Changes to a minibinder against an HTH marR-type domain-containing protein

The target is an HTH marR-type domain-containing protein.

Target sequence: MGTFLRDYEFHLLDAIADNPTVTQAGLAAQLGVAVGSINWYIKRMVAKGYVKATRMHRTRLKYHLTPEGVALLGRRTAEYMEQALLVYRKLRRAAMETAVDIQSKGIECVLLQGDSDATDILRLTLLEHGVVSTSKSADWLVRCVGHDYYLESCTDIRPNDRLHESGSTT

Starting binder: KDKKDKKDKKKDKKKAKKYFKKINKKFGKQFKKFFKILKILKESIKNSKGSKRDSLKYEYYIIEKKAKYLFKRYFKIVKQLLKFL

Structure prediction before any mutation:
């Protein structure tokens, strides 16, 4: 789970870069974690040499990224950037296959939900194939999971009540 | 000011210069890829009409949105490194 820990390390360093006077409570709220976890992560970042803490006054701390901390942010961003075009190509291929499947079933309109890269790429590909997409309701839904798309009938799953499927006896 | 503080500051400056070069090389390579795609799309848009033009404009938007996000992140990183120089 190095990736999971690196994700929190990245977000913590990123938040400190944006606001060096952010409190641990503010970081906890911003990142959606317990304050005790933030304290543990900050101590870890200091021990690793990514962050320095200095006394601002009385009880307030100011956090500073070291050159190593900034380099970590840069490395993680560059890794993401390097993967972005590969992910784009994978999603385009999957979206093209999905659009053909939709057309073969005589479907003219599908429901898309969310504002992800995967949803944007699918919307583009459906536009190219003359398939209408909507955010309201349709008889068919396309769900994005990882780098894949799944065409589903909305008569079995309501778009706005994904956790509470109604009427299904199958 | 403390001799130790001067030594630490000089050490940090040296590291920051090294990291700045590495980051610029890596990000520059990736930005060239994005700009090449955007350039091709812009030419395709110029030579297109109707629904084809609309779809090319939307693809341009998707790629440009990602490039702008990554440039914003790059700029933040450079700004942080400049604090040491």
């Amino acid at each position: 789970m190095g990736t999971f820990l690196r994700d929190y390390e990245f977000h913590l360093l990123d938040a400190i870069a944006d606001n060096p006077t952010v409190t641990q409570a503010g970081l906890a709220a911003q990142l959606g974690v317990a304050v005790g976890s933030i304290n543990w992560y900050i101590k870890r970042m200091v021990a690793k040499g990514y962050v320095k803490a200095t006394r601002m006054h009385r009880t307030r701390l100011k956090y500073h990224l070291t050159p190593e901390g900034v380099a970590l942010l840069g490395r993680r961003t560059a890794e993401y950037m390097e993967q972005a075009l590969l992910v784009y190509r994978k999603l385009r291929r999957a979206a093209m296959e999905t659009a053909v499947d939709i057309q073969s079933k005589g479907i003219e309109c599908v429901l898309l939900q969310g504002d992800s890269d995967a949803t944007d790429i699918l919307r583009l590909t459906l536009l190219e194939h003359g398939v209408v997409s909507t955010s309201k309701s349709a008889d068919w839904l396309v769900r994005c999971v990882g780098h894949d798309y799944y065409l589903e009938s909305c008569t079995d799953i309501r778009p706005n009540d994904r956790l509470h499927e109604s009427g299904s006896t199958t | 000011k403390d001799k130790k503080d001067k030594k630490d500051k000089k050490k940090d400056k040296k590291k920051a210069k090294k990291y700045f070069k590495k980051i610029n090389k890596k990000f520059g390579k990736q930005f060239k890829k994005f700009f090449k795609i955007l350039k091709i799309l812009k030419e395709s848009i110029k030579n297109s009409k109707g629904s084809k033009r609309d779809s090319l404009k939307y693809e341009y938007y998707i790629i440009e949105k990602k490039a702008k996000y990554l440039f914003k992140r790059y700029f933040k990183i450079v700004k942080q490194l400049l604090k040491f120089l």

All structures and binding effects described here are computed, and none has been measured.

The first mutant is K26→R, and its predicted change in binding is essentially none. In the binder's first helix, K26 rests against target A78. Arginine keeps that contact and adds a salt bridge to target E82, but binder Y58 loses its hydrogen bond to target R123 and binder I62 leaves target I121. The gain and losses may cancel. The starting design remains the incumbent.

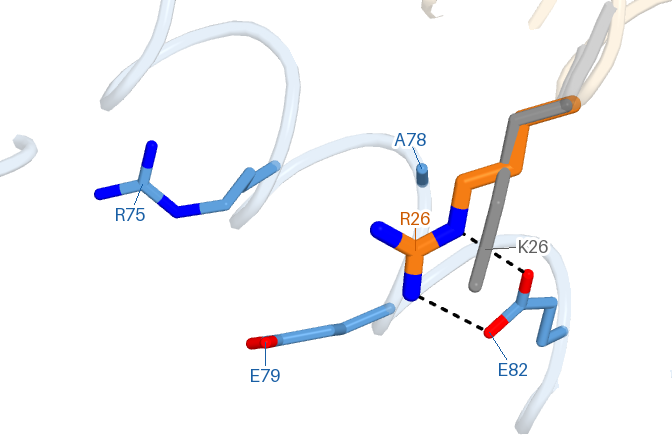
K26→R beside target R75, A78, E79 and E82, with the old side chain gray, the new one orange and target residues blue. In every panel, a dashed line is a polar contact in that particular model; some don't hold up in repeat predictions, and the text doesn't count them.

Within the binder's second helix, K52→L + R73→M increases predicted affinity. K52 has no stable partner, whereas leucine lies against target L127 and E128. Methionine gives up the salt bridge from R73 to target D14 but still touches that residue, keeps target F10 and T77, and adds target L73. Both changes plausibly help by matching nonpolar side chains to partly hydrophobic surfaces, though neither is tested alone. This mutant becomes the incumbent.

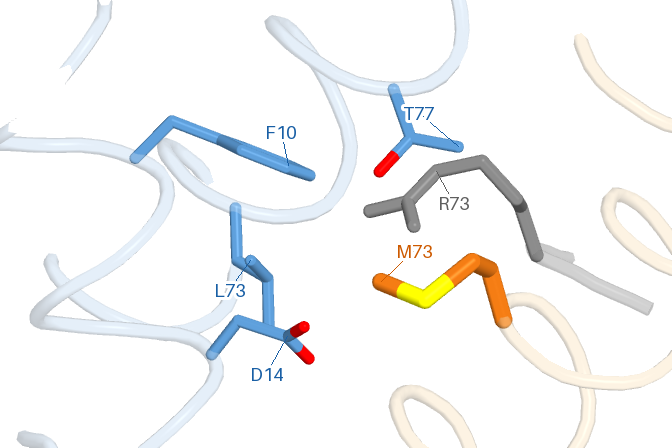
R73→M among target F10, D14, L73 and T77.

When it comes to K66→V, modelled binding gets far worse. In the incumbent this second-helix lysine only grazes target M81, as does valine, so the local contacts do not explain the drop. Elsewhere, binder Q30 loses its hold on target A78, and binder K33 leaves target L85. Valine's poor fit to helices may contribute. K66 stays.

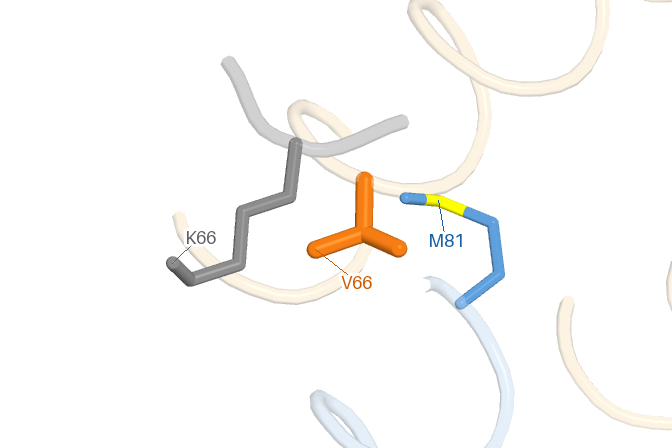
K66→V near target M81.

With L70→I + K76→Y, both in the second helix, the binder is expected to bind far more loosely. K76 forms salt bridges with target D14 and D18 and touches target A17, while tyrosine finds no lasting partner. The pose shifts, and isoleucine meets target A78, E82 and L85 as well as M81, the leucine's partner. Removing a positive charge from an acidic patch is a likely cost, but the two effects cannot be separated. Neither change is kept.

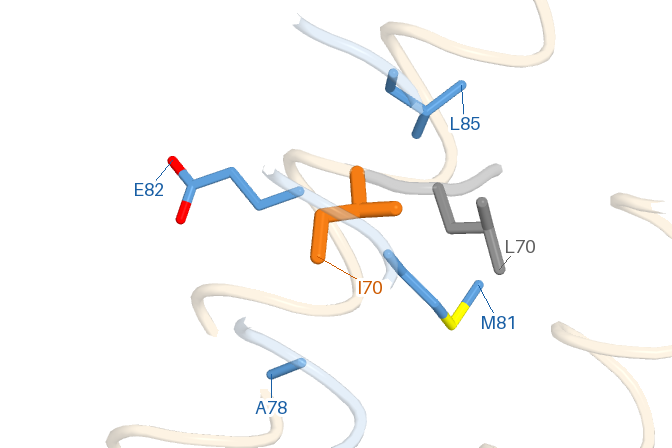
L70→I with target A78, M81, E82 and L85, the old binder overlaid on the new pose.

For I62→R, the predicted change in binding is an increase. In the incumbent, this second-helix isoleucine makes no consistent contact with the target. The longer, positively charged arginine forms a salt bridge with target D117, which probably accounts for the gain, even as binder Y58 loses contact with target D120. The new incumbent carries K52→L + I62→R + R73→M.

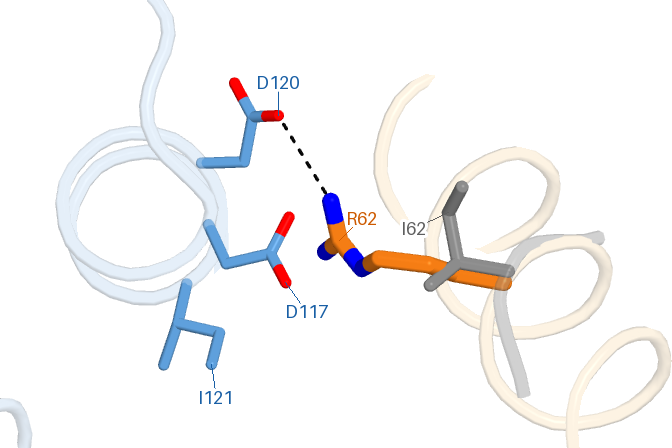
I62→R beside target D117, D120 and I121.

Within this binder, D12→N + E59→N greatly decreases computed affinity. D12, in the first helix, sits against target P67. E59, in the second, hydrogen-bonds to target Y88 and lies against both it and target L124. With both negative charges removed, the binder docks differently, with N12 at target L127 and N59 at target G74 and R75. Either change could have undermined the original arrangement, and both are dropped.

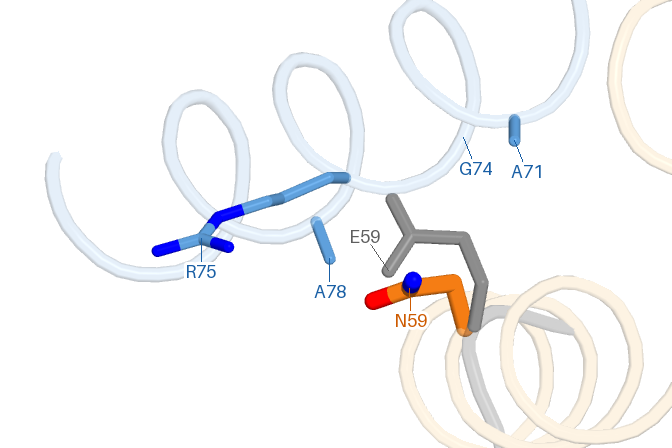
E59→N with target A71, G74, R75 and A78, the old binder overlaid on the new pose.

As for F27→H, predicted binding gets much worse. This first-helix phenylalanine covers target G74 and T77, where glycine's lack of a side chain leaves room for a ring. Histidine is smaller and more polar, and ends up against target L85 in a different pose. The original site appears to prefer a large nonpolar group, and F27 is retained.

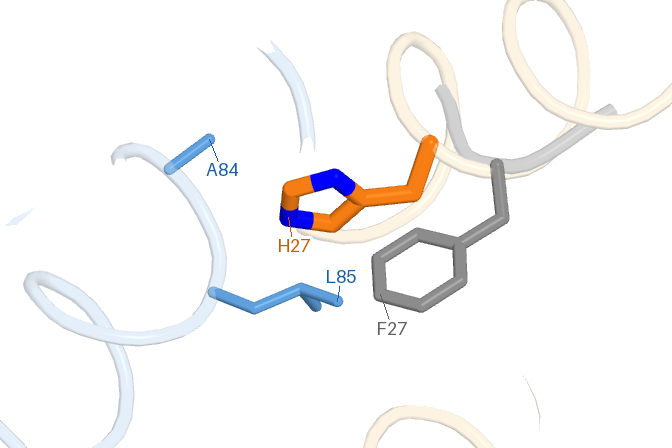
F27→H with target A84 and L85, the old binder overlaid on the new pose.

With Q80→W, the binder is modelled to hold the target more loosely. Late in the second helix, Q80 hydrogen-bonds to the backbone of target A17 and nestles against target A17 and V70. The mutant adopts another pose, where tryptophan contacts target R92, I121 and L124 and hydrogen-bonds to target E128. The bulky ring may not fit the glutamine's site. The incumbent stands.

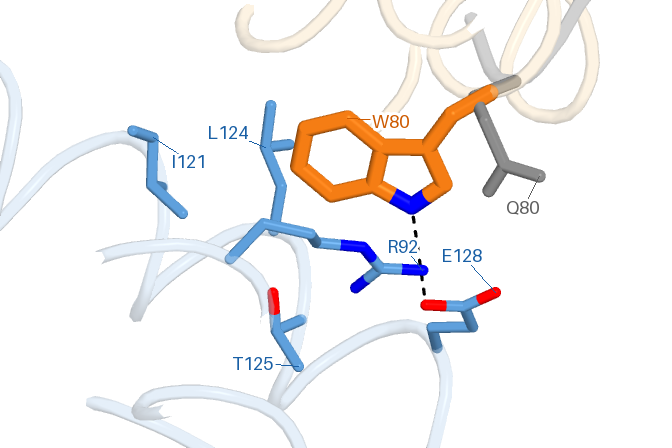
Q80→W with target R92, I121, L124, T125 and E128, the old binder overlaid on the new pose.

For R62→Y + K76→R, the computed effect on binding is a large decrease. Tyrosine only brushes target D117, so that salt bridge disappears, while arginine at binder position 76 preserves the bridges to target D14 and D18. Binder Q30 also loses its grip on target A78. The lost D117 bridge is the likelier cause, given the gain from I62→R, although this pair does not isolate it. Both changes are discarded.

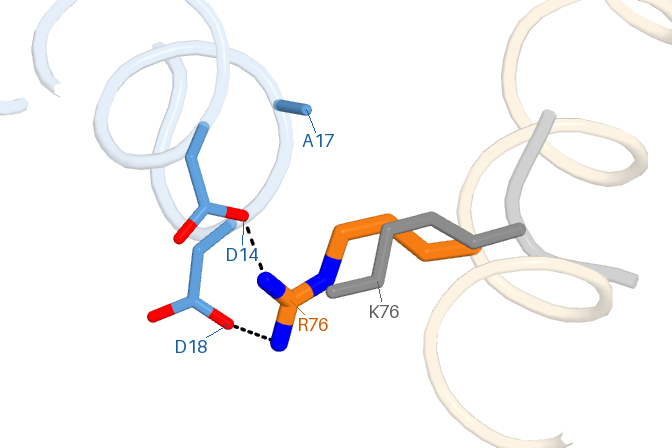
K76→R beside target D14, A17 and D18.

Within the first helix, I23→V + K26→R leaves predicted affinity about the same. Neither residue at binder position 23 steadily engages the target. This time R26 trades target A78 for target R75, bringing like charges together. Binder Q30 loses its backbone hydrogen bond to target A78, while new contacts, including binder Y19 with target E68, may compensate. Arginine at 26 again shows no advantage, and the incumbent is unchanged.

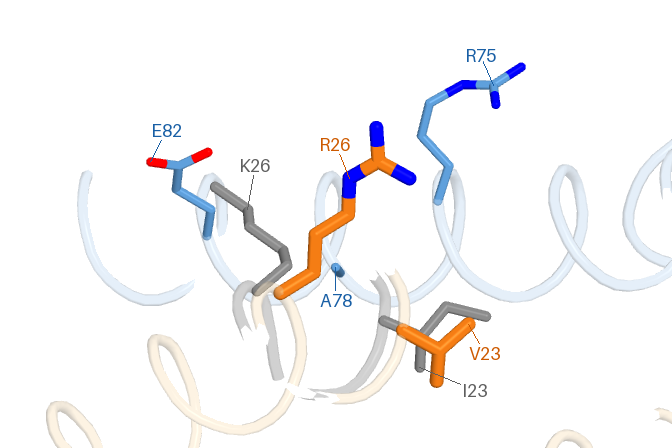
I23→V + K26→R with target R75, A78 and E82.

When it comes to K33→V + F84→L, modelled binding gets worse. In the first helix, valine keeps the lysine's contact with target L85 but cannot form its salt bridge to target E82. At the end of the second helix, F84 spans target T66 and P67, whereas leucine retains only P67. Each change gives something up, so either or both may be responsible. Neither goes forward.

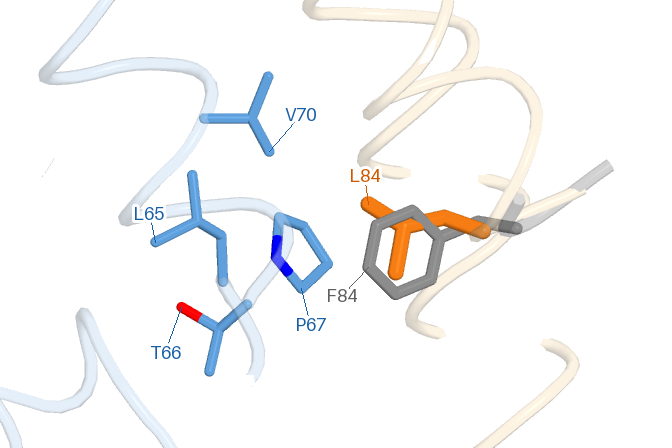
F84→L near target L65, T66, P67 and V70.

With E59→D + L81→I, the binder is predicted to bind far more loosely. Both second-helix positions keep their partners: aspartate still hydrogen-bonds to target Y88 and touches target L124, and isoleucine still meets target V70. Binder I77 does lose target V70, but the contacts hardly explain so large a drop. Shorter reach or weaker helix formation may matter. The incumbent stays.

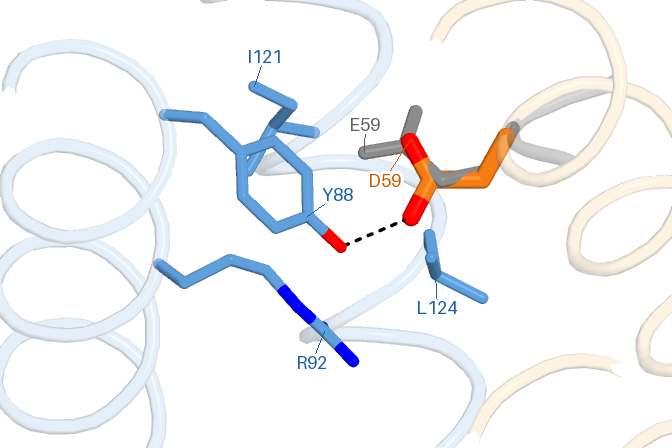
E59→D among target Y88, R92, I121 and L124.

For L56→I, the expected change in binding is a decrease. This second-helix leucine presses against target L124, which isoleucine scarcely reaches, and neighbouring binder S55 loses the same partner. Since leucine and isoleucine are isomers, the result suggests that shape matters here as well as hydrophobicity. L56 is kept.

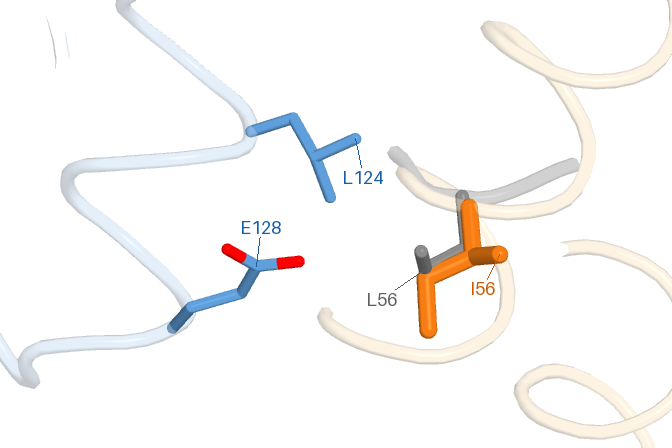
L56→I beside target L124 and E128.

Within the binder's first helix, K15→P sharply decreases predicted affinity. K15 lies along target P67 and E68 and forms a salt bridge with the latter. Proline has no charge and cannot donate a helical backbone hydrogen bond, so it probably disturbs both the contact and the helix. The binder takes a different pose, with P15 just skimming target L127. The change is dropped.

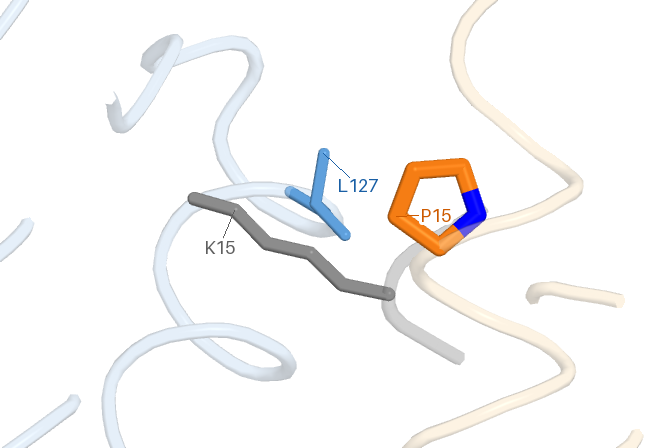
K15→P with target L127, the old binder overlaid on the new pose.

As for F34→P + L70→I, computed binding gets far worse. In the incumbent, F34 on the first helix covers target M81 and L85, and L70 meets target M81 from the second. The mutant cannot be placed reliably on the target, so its contacts are unknown. Proline may break the helix as well as remove the ring, but L70→I also appears in an earlier mutant that fares badly and may share the blame. Neither is adopted.

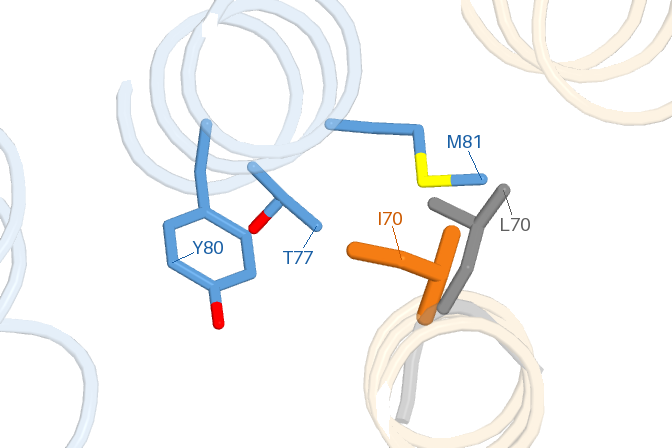
L70→I with target T77, Y80 and M81.

The best design overall carries K52→L + I62→R + R73→M. It is predicted to bind far better than the starting binder, and its interface is modelled with confidence.

Final binder: KDKKDKKDKKKDKKKAKKYFKKINKKFGKQFKKFFKILKILKESIKNSKGSLRDSLKYEYYRIEKKAKYLFKMYFKIVKQLLKFL

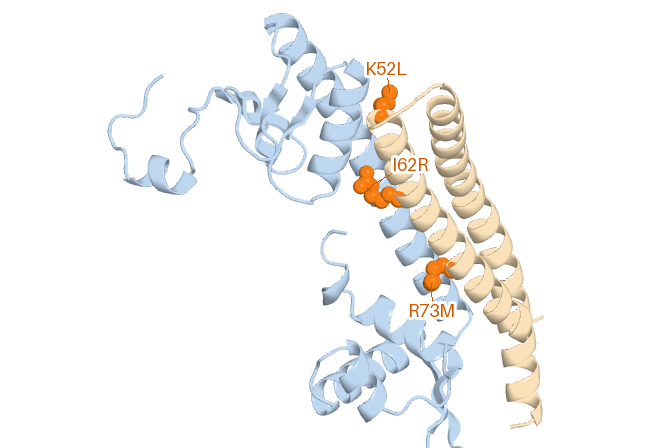
The final complex, with the target pale blue, the binder pale orange and side chains that differ from the start as orange spheres.

The predictions favor a binder whose two helices lay nonpolar side chains along the target's helices. In the middle, binder F27 covers target G74 and T77, binder F34 and L70 meet target M81, and binder M73 reaches target F10 and L73. At one end, binder L52 lies on target L127 and binder L56 on target L124. At the other, the ring of binder F84 spans target T66 and P67. Single changes support F27 and L56, while the evidence for the others comes from pairs.

Around this surface, the predictions favor long, positively charged side chains facing the target's acids. The clearest case is binder R62 at target D117, joined by binder K15 at target E68 and, on paired evidence, binder K76 at target D14 and D18 and binder K33 at target E82. The hydrogen bonds from binder Q80 to the backbone of target A17 and from binder E59 to target Y88 also look worth preserving.

The predictions disfavor proline within the helices, histidine at binder position 27, tryptophan at 80, and mutants that put tyrosine in place of the charge at 62 or 76. Valine or isoleucine at the interface also calls for caution: K66→V and L56→I each weaken predicted binding on their own, so even an apparently conservative change can carry a cost.